Scientist: How does a small helical protein grip a surface where greasy side chains on strands lie among charged residues and loops? The target is the PH domain of Arabidopsis thaliana phospholipase D zeta 2, and the binder is an 87-residue minibinder.

The target sequence is SKMKEGYVTVKHLRDVPGSDGVRCCLPTHCLGFFGTSWTKVWAVLKPGFLALLEDPFSGKLLDIMVFDTLGLQGTKESSEQPRLAEQVKEHNPLRFGFKVTSGDRTVRLRTTSSRKVKEWVKAVDEAGC

The starting binder is NNAIDFLKFLFKDLKAQVFELSYGKKSPKEAEEEYQKVSNGILSVIYDKNLSIDEKAEKVDKLLKPYLPESIRKSIKKLTKIFLKNQ

The two are predicted to dock like this:
């Protein structure tokens, strides 16, 4: 069952299904040479993962974040456990950002209001439990 | 049920990818047959009691290789293992 879905914009997301290409949107590898962009995507949050789709209709998967908390949750002290999602302070006050972290991957996202950021952060934390 | 939800999500995406890659090259009937062959192959792997969880994840990855880039397949492999461990 779905936990939350909606449009967000994501930093430097570029991947082509069926290609042998490496994703160029690794935070440091590609950004240092080509700049950054923000892409509108359809986010689908389910227990255990966040999927980023081209749109709500095609089902074309652009990225997927796996919350590896089911296997690791019981081995760490709760005070030292990293948050799966956090609100991010944007330089531009008309931008409303958050980040989602799983393992060594962090993805930067934006939505249209501070309220929606808080809703996404709460939902991601719940999906990781 | 999380495993079932994951499989439904994966198969919806797989169908979209098979049909996109087939556009202009294969008939819709041929694309549907290819999709059914791949999806049934994945189901056969997942329900094969003679395979370990790691073997199932690797075989699913190989079946998806023509349709999905490595970055996405790494995530799918992780999810496959996680959901199979919870059965």

Colleague: It has to cover nonpolar surface without burying charges that lack a partner. The structures and binding effects I describe are all predicted rather than measured. Each design is compared with the parent, meaning the best design so far.

Scientist: Up, down, or flat: how does P69H affect binding?

Colleague: Flat, in the prediction. The binder's loop residue Pro69 only grazes the target's Val16 and Ser19. Histidine rests against target Gly21, and binder Phe83 picks up target Phe49, but these contacts bring no clear benefit, so the parent stays.

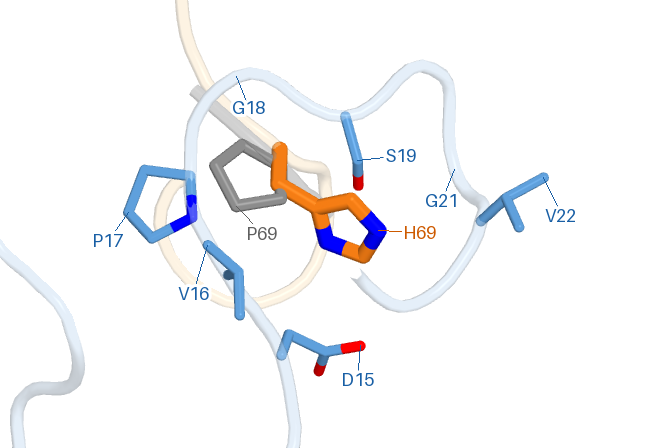
P69H is shown near target Val16, Ser19 and Gly21, with the old side chain gray, the new one orange and target residues blue. These views use one predicted model apiece and draw its polar contacts as dashes; the text goes by what most predictions agree on, which may be fewer bonds.

Scientist: Does I82V strengthen or weaken the complex?

Colleague: It is predicted to weaken it. Ile82, on binder helix 4, lies against target Leu70. Valine is one carbon shorter and may not reach, though the variant's placement is too uncertain to confirm that. Ile82 stays.

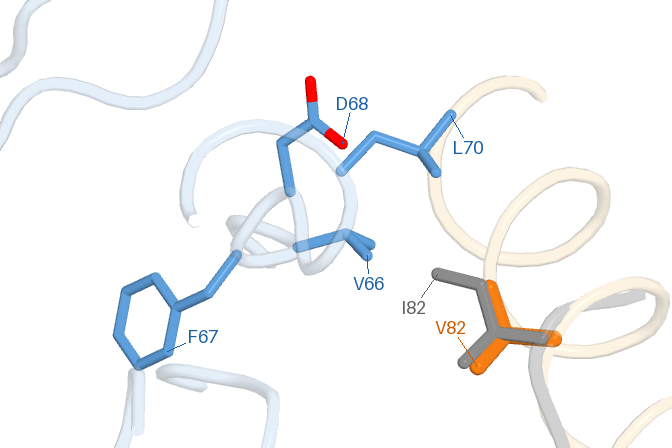
I82V is shown with target Val66, Asp68 and Leu70.

Scientist: How does P69M change affinity?

Colleague: Predicted affinity is about unchanged. Methionine trades proline's light touch on target Val16 and Ser19 for one on Asp15. Binder Asp5 gains a salt bridge to target Lys46, and binder Lys12 a hydrogen bond to the target's Phe57 backbone, while binder Phe9 loses target Ala51. These changes may offset each other, and the mutation is not kept.

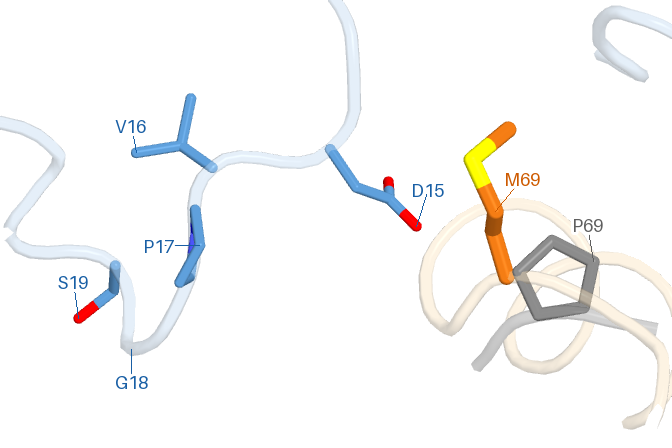
P69M is shown beside the target stretch from Asp15 to Ser19.

Scientist: Is binding up, down, or flat with I72H?

Colleague: Far down, as modelled. Ile72, on binder helix 4, nestles against target Leu61 and Leu62. A polar ring probably suits those leucines poorly, but the variant cannot be placed reliably, so its contacts are unknown. The parent stands.

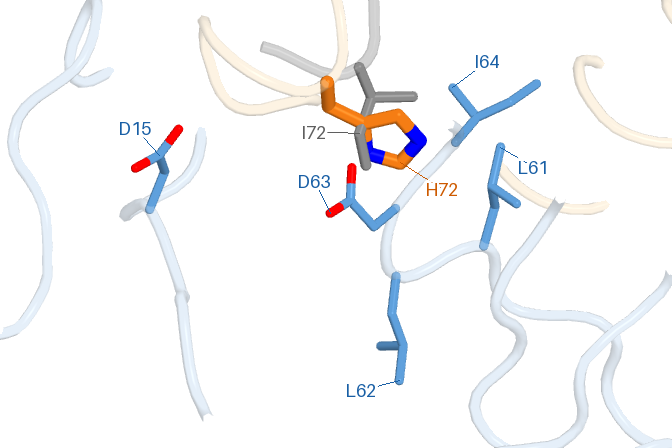
I72H is shown with target Leu61, Leu62, Asp63 and Ile64.

Scientist: Does D13M+P69D strengthen or weaken the complex?

Colleague: It greatly strengthens the predicted complex, and this design becomes the parent. Asp13, on binder helix 1, touches target Leu61 and hydrogen-bonds to its backbone. Met13 instead lies against target Leu53 and Gly59. The binder shifts, and its Phe6 meets target Phe49, while Asp69 makes no lasting contact. Replacing a charge beside leucines with a flexible nonpolar chain plausibly outweighs the lost hydrogen bond, although this design alone cannot separate the two mutations.

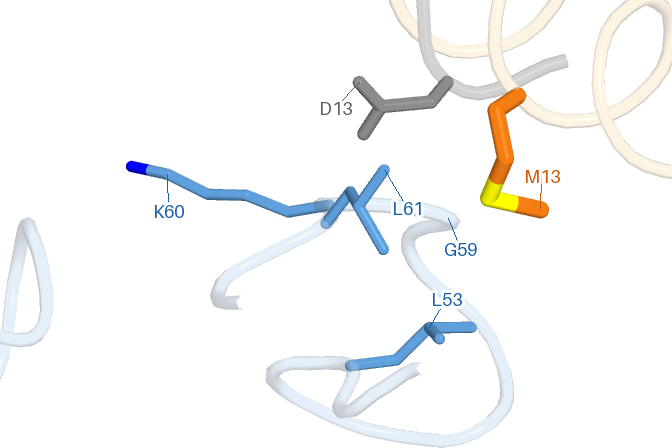
D13M is shown with target Leu53, Gly59, Lys60 and Leu61.

Scientist: What does I72A do to affinity?

Colleague: It is expected to lower it sharply. In this parent, binder Ile72 sits against target Leu61 and Asp63. The alanine variant's position is uncertain, but together with histidine it suggests that this site needs bulk as well as nonpolar character. Ile72 stays.

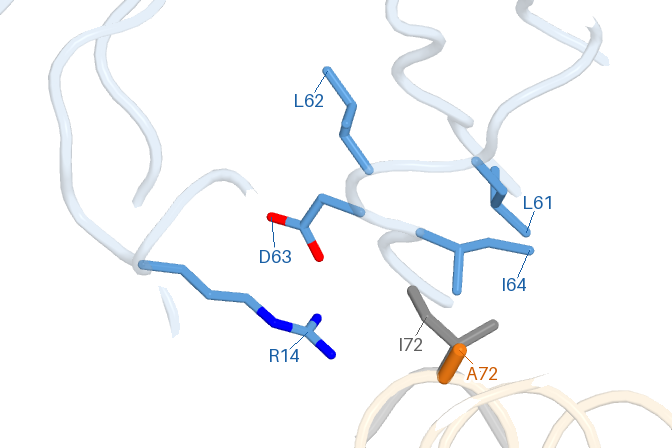
I72A is overlaid on the parent's pose, near target Leu61, Leu62 and Asp63.

Scientist: Up, down, or flat for I82T?

Colleague: Down, by the prediction, so it is set aside. Binder Ile82 now leans on target Asp68, whereas threonine holds no stable contact. The binder's Phe6, Phe9 and Leu79 also lose target Phe49, Leu53 and Ile64, respectively. As with valine, a shorter side chain seems to support this edge less well.

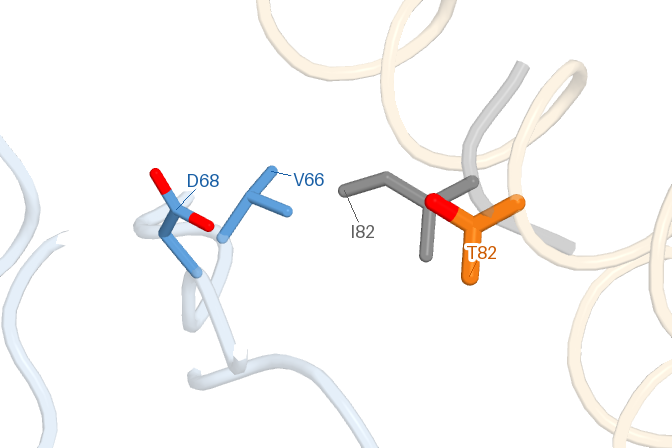
I82T is shown with target Val66 and Asp68.

Scientist: Does L79M make the complex stronger or weaker?

Colleague: Much weaker, as computed. Leu79, on binder helix 4, fits among target Phe49, Ile64 and Val66. Methionine keeps Phe49 and Val66 but misses Ile64, and binder Phe6 loses Phe49. Both side chains are nonpolar, so leucine's branched shape is probably what matters. Leu79 stays.

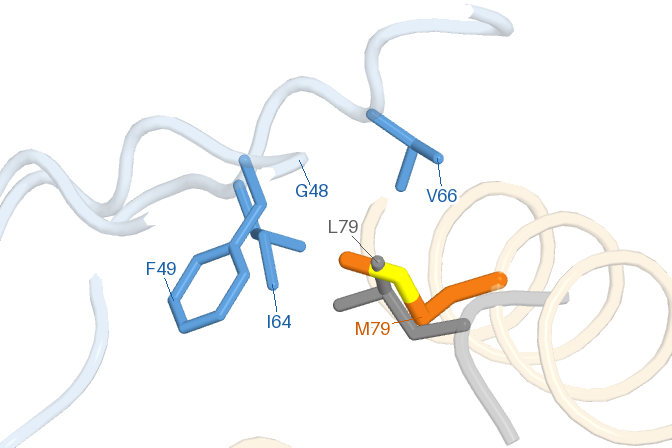
L79M is shown with target Phe49, Ile64 and Val66.

Scientist: How does D69P change affinity?

Colleague: It raises predicted affinity, giving a new parent. Neither residue holds on to the target, though binder Phe83 gains contact with target Phe49. Proline may stiffen the loop leading into helix 4. This design differs from the start only by D13M, so the earlier gain can be credited to Met13.

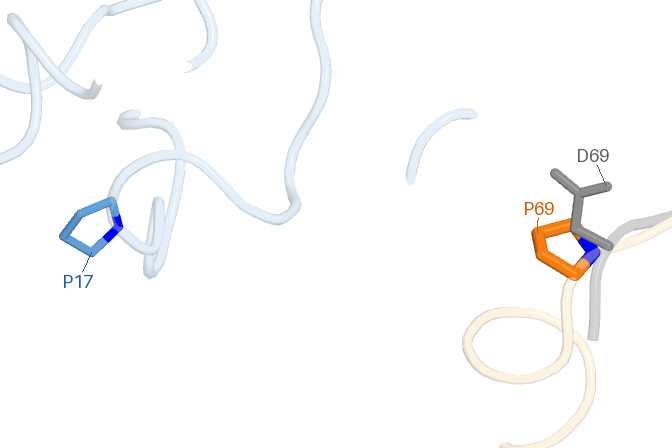
D69P is shown near target Pro17.

Scientist: On this parent, does L79M send binding up, down, or leave it flat?

Colleague: Predicted binding again falls steeply, and leucine is retained. Methionine once more loses target Ile64. The binder shifts, its Ile72 gaining target Asp63 while its Phe9 and Phe83 lose target Lys46 and Phe49, respectively. The preference for leucine holds with either residue at binder position 69.

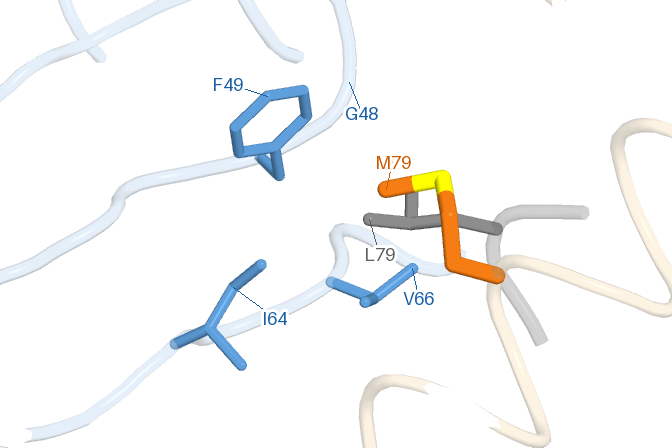
L79M is shown among target Gly48, Phe49, Ile64 and Val66.

Scientist: Does F6I strengthen or weaken the complex?

Colleague: It weakens the modelled complex severely. Phe6, on binder helix 1, rests against target Phe49, which isoleucine only brushes. Binder Asp5 loses its hydrogen bond to the target's Ser1 backbone, and binder Phe9 and Phe83 lose target Leu53 and Phe49, respectively. The broad aromatic ring may help seat the whole helix, and it stays.

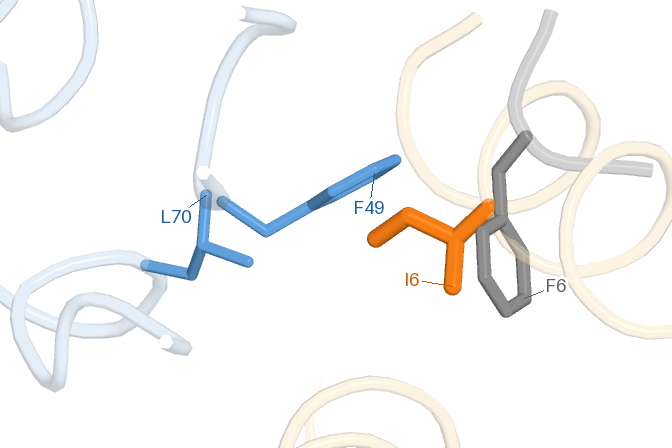
F6I is shown with target Phe49 and Leu70.

Scientist: How does affinity respond to L63I+E70K?

Colleague: It is predicted to drop a long way, so neither is kept. Binder positions 63, on helix 3, and 70, on helix 4, have no persistent target contact before or after. Binder Phe83 loses target Phe49, but that hardly explains so large a drop. Altered helix stability or charge could contribute, and neither mutation can be singled out.

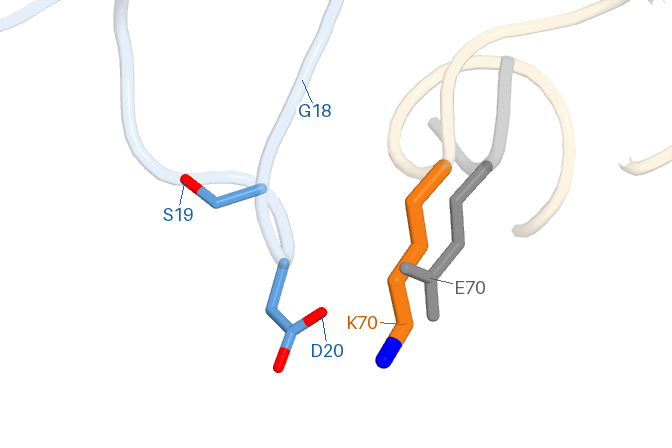
E70K is shown near target Gly18, Ser19 and Asp20.

Scientist: Up, down, or flat with E20Q+K78A?

Colleague: Flat, as computed, and the parent stands. Glu20, on binder helix 1, forms a salt bridge with target Lys60, and Lys78, on helix 4, lies along target Val66. Their replacements only skim those partners. The original contacts may be worth little because they are exposed to water.

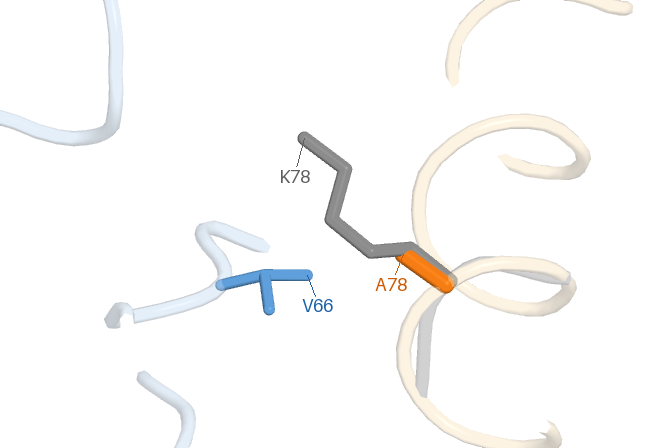
K78A is shown with target Val66.

Scientist: Does A16S strengthen or weaken the complex?

Colleague: Neither, in the prediction. Ala16, on binder helix 1, sits against target Gly59. Serine keeps that contact and adds a hydrogen bond to the target's Ser58 backbone, which perhaps just repays the cost of taking its hydroxyl out of water. Alanine stays.

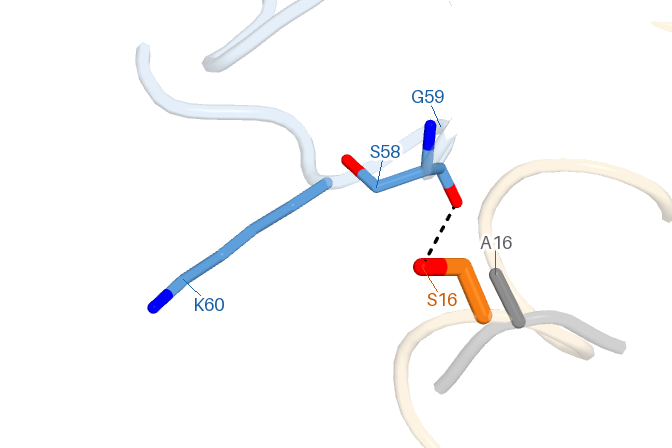
A16S is shown with target Ser58, Gly59 and Lys60.

Scientist: How does L68Y change affinity?

Colleague: It is expected to raise it, and this design becomes the parent. Leu68, in the binder's loop, has no regular partner on the target, whereas tyrosine reaches target Leu61. Its longer, aromatic side chain probably extends the nonpolar cover that binder Phe9, Met13 and Ile72 give that leucine.

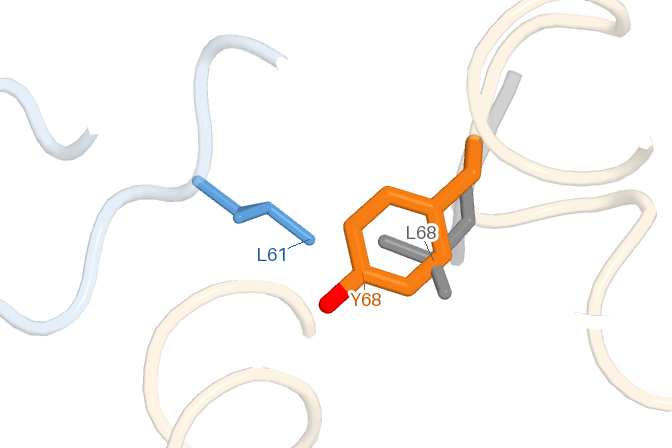
L68Y is shown with target Leu61.

Scientist: Is binding up, down, or flat with S39K?

Colleague: Flat, as modelled. Position 39 is on binder helix 2, away from the interface, and neither serine nor lysine engages the target. The parent is unchanged.

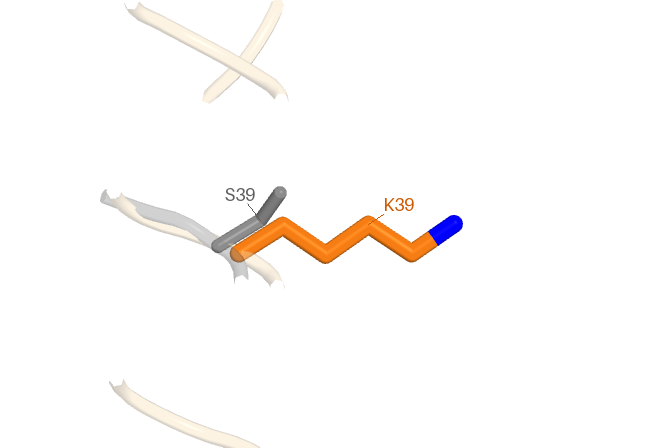
S39K is shown with no target residue near enough to draw.

Scientist: Does F9E+I72Y strengthen or weaken the complex?

Colleague: It is predicted to weaken it greatly, so both are dropped. Phe9, on binder helix 1, spans target Lys46, Phe49, Ala51, Leu53 and Leu61, and binder Ile72 also meets Leu61. Glutamate would put a charge on a largely greasy patch, and tyrosine may crowd its site. The variant has no dependable placement, and either mutation or both could be responsible.

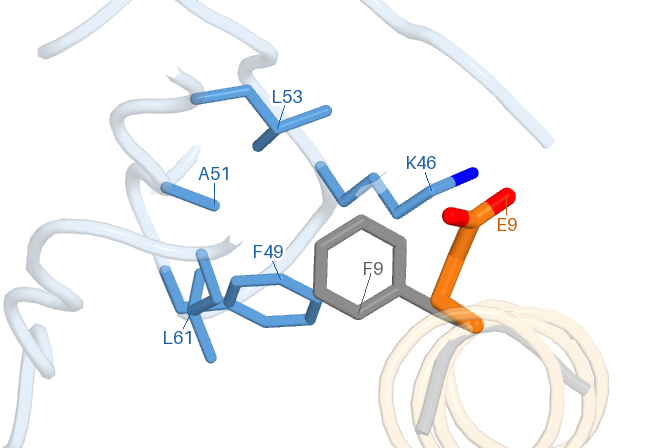
F9E is overlaid on the parent's pose, with target Lys46, Phe49, Ala51, Leu53 and Leu61.

Scientist: What does D5E do to affinity?

Colleague: It leaves computed affinity about the same, so Asp5 stays. On binder helix 1, either acid hydrogen-bonds to the target's Ser1 backbone. The longer glutamate also rests against that serine, to no evident advantage.

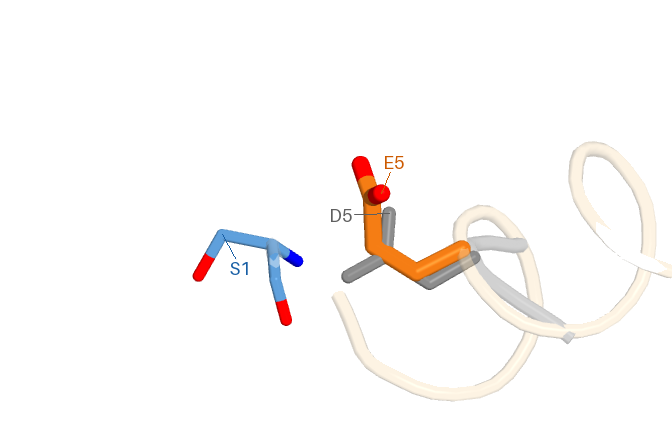
D5E is shown with target Ser1.

Scientist: Which design is best overall?

Colleague: The one carrying D13M+L68Y. It is predicted to bind far better than the start, and its interface is modelled with confidence.

Its sequence is NNAIDFLKFLFKMLKAQVFELSYGKKSPKEAEEEYQKVSNGILSVIYDKNLSIDEKAEKVDKLLKPYYPESIRKSIKKLTKIFLKNQ

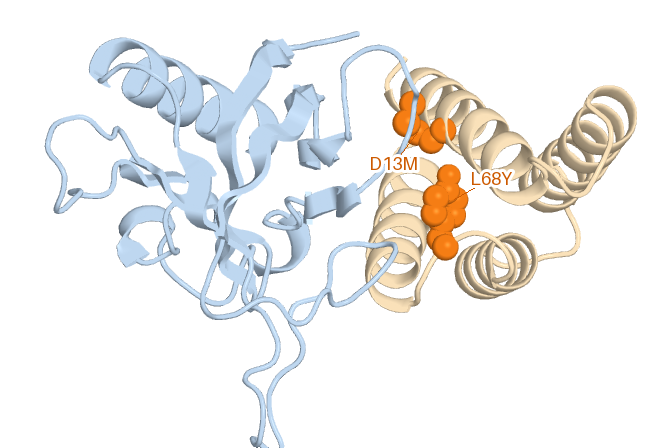
The whole final complex shows the target in pale blue and the binder in pale orange, with the D13M and L68Y side chains as orange spheres.

Scientist: So what does this target want from a binder?

Colleague: The predictions favor closely fitted nonpolar cover over the target's Phe49, Leu53, Leu61, Ile64 and Val66. On binder helix 1, that means aromatic Phe6 and flexible, uncharged Met13, with Phe9 central judging by its contacts. On helix 4, it means bulky aliphatic Ile72, branched Leu79 and the full length of Ile82. In the binder's loop, they favor tyrosine over leucine at 68 and proline over aspartate at 69.

They disfavor aspartate at binder position 13, smaller side chains at 6, 72 or 82, histidine at 72 and methionine at 79, as well as the pairs F9E+I72Y and L63I+E70K. Adding a hydrogen bond or giving up a salt bridge at the rim appears to matter little, so the predictions put the size and shape of the nonpolar side chains first.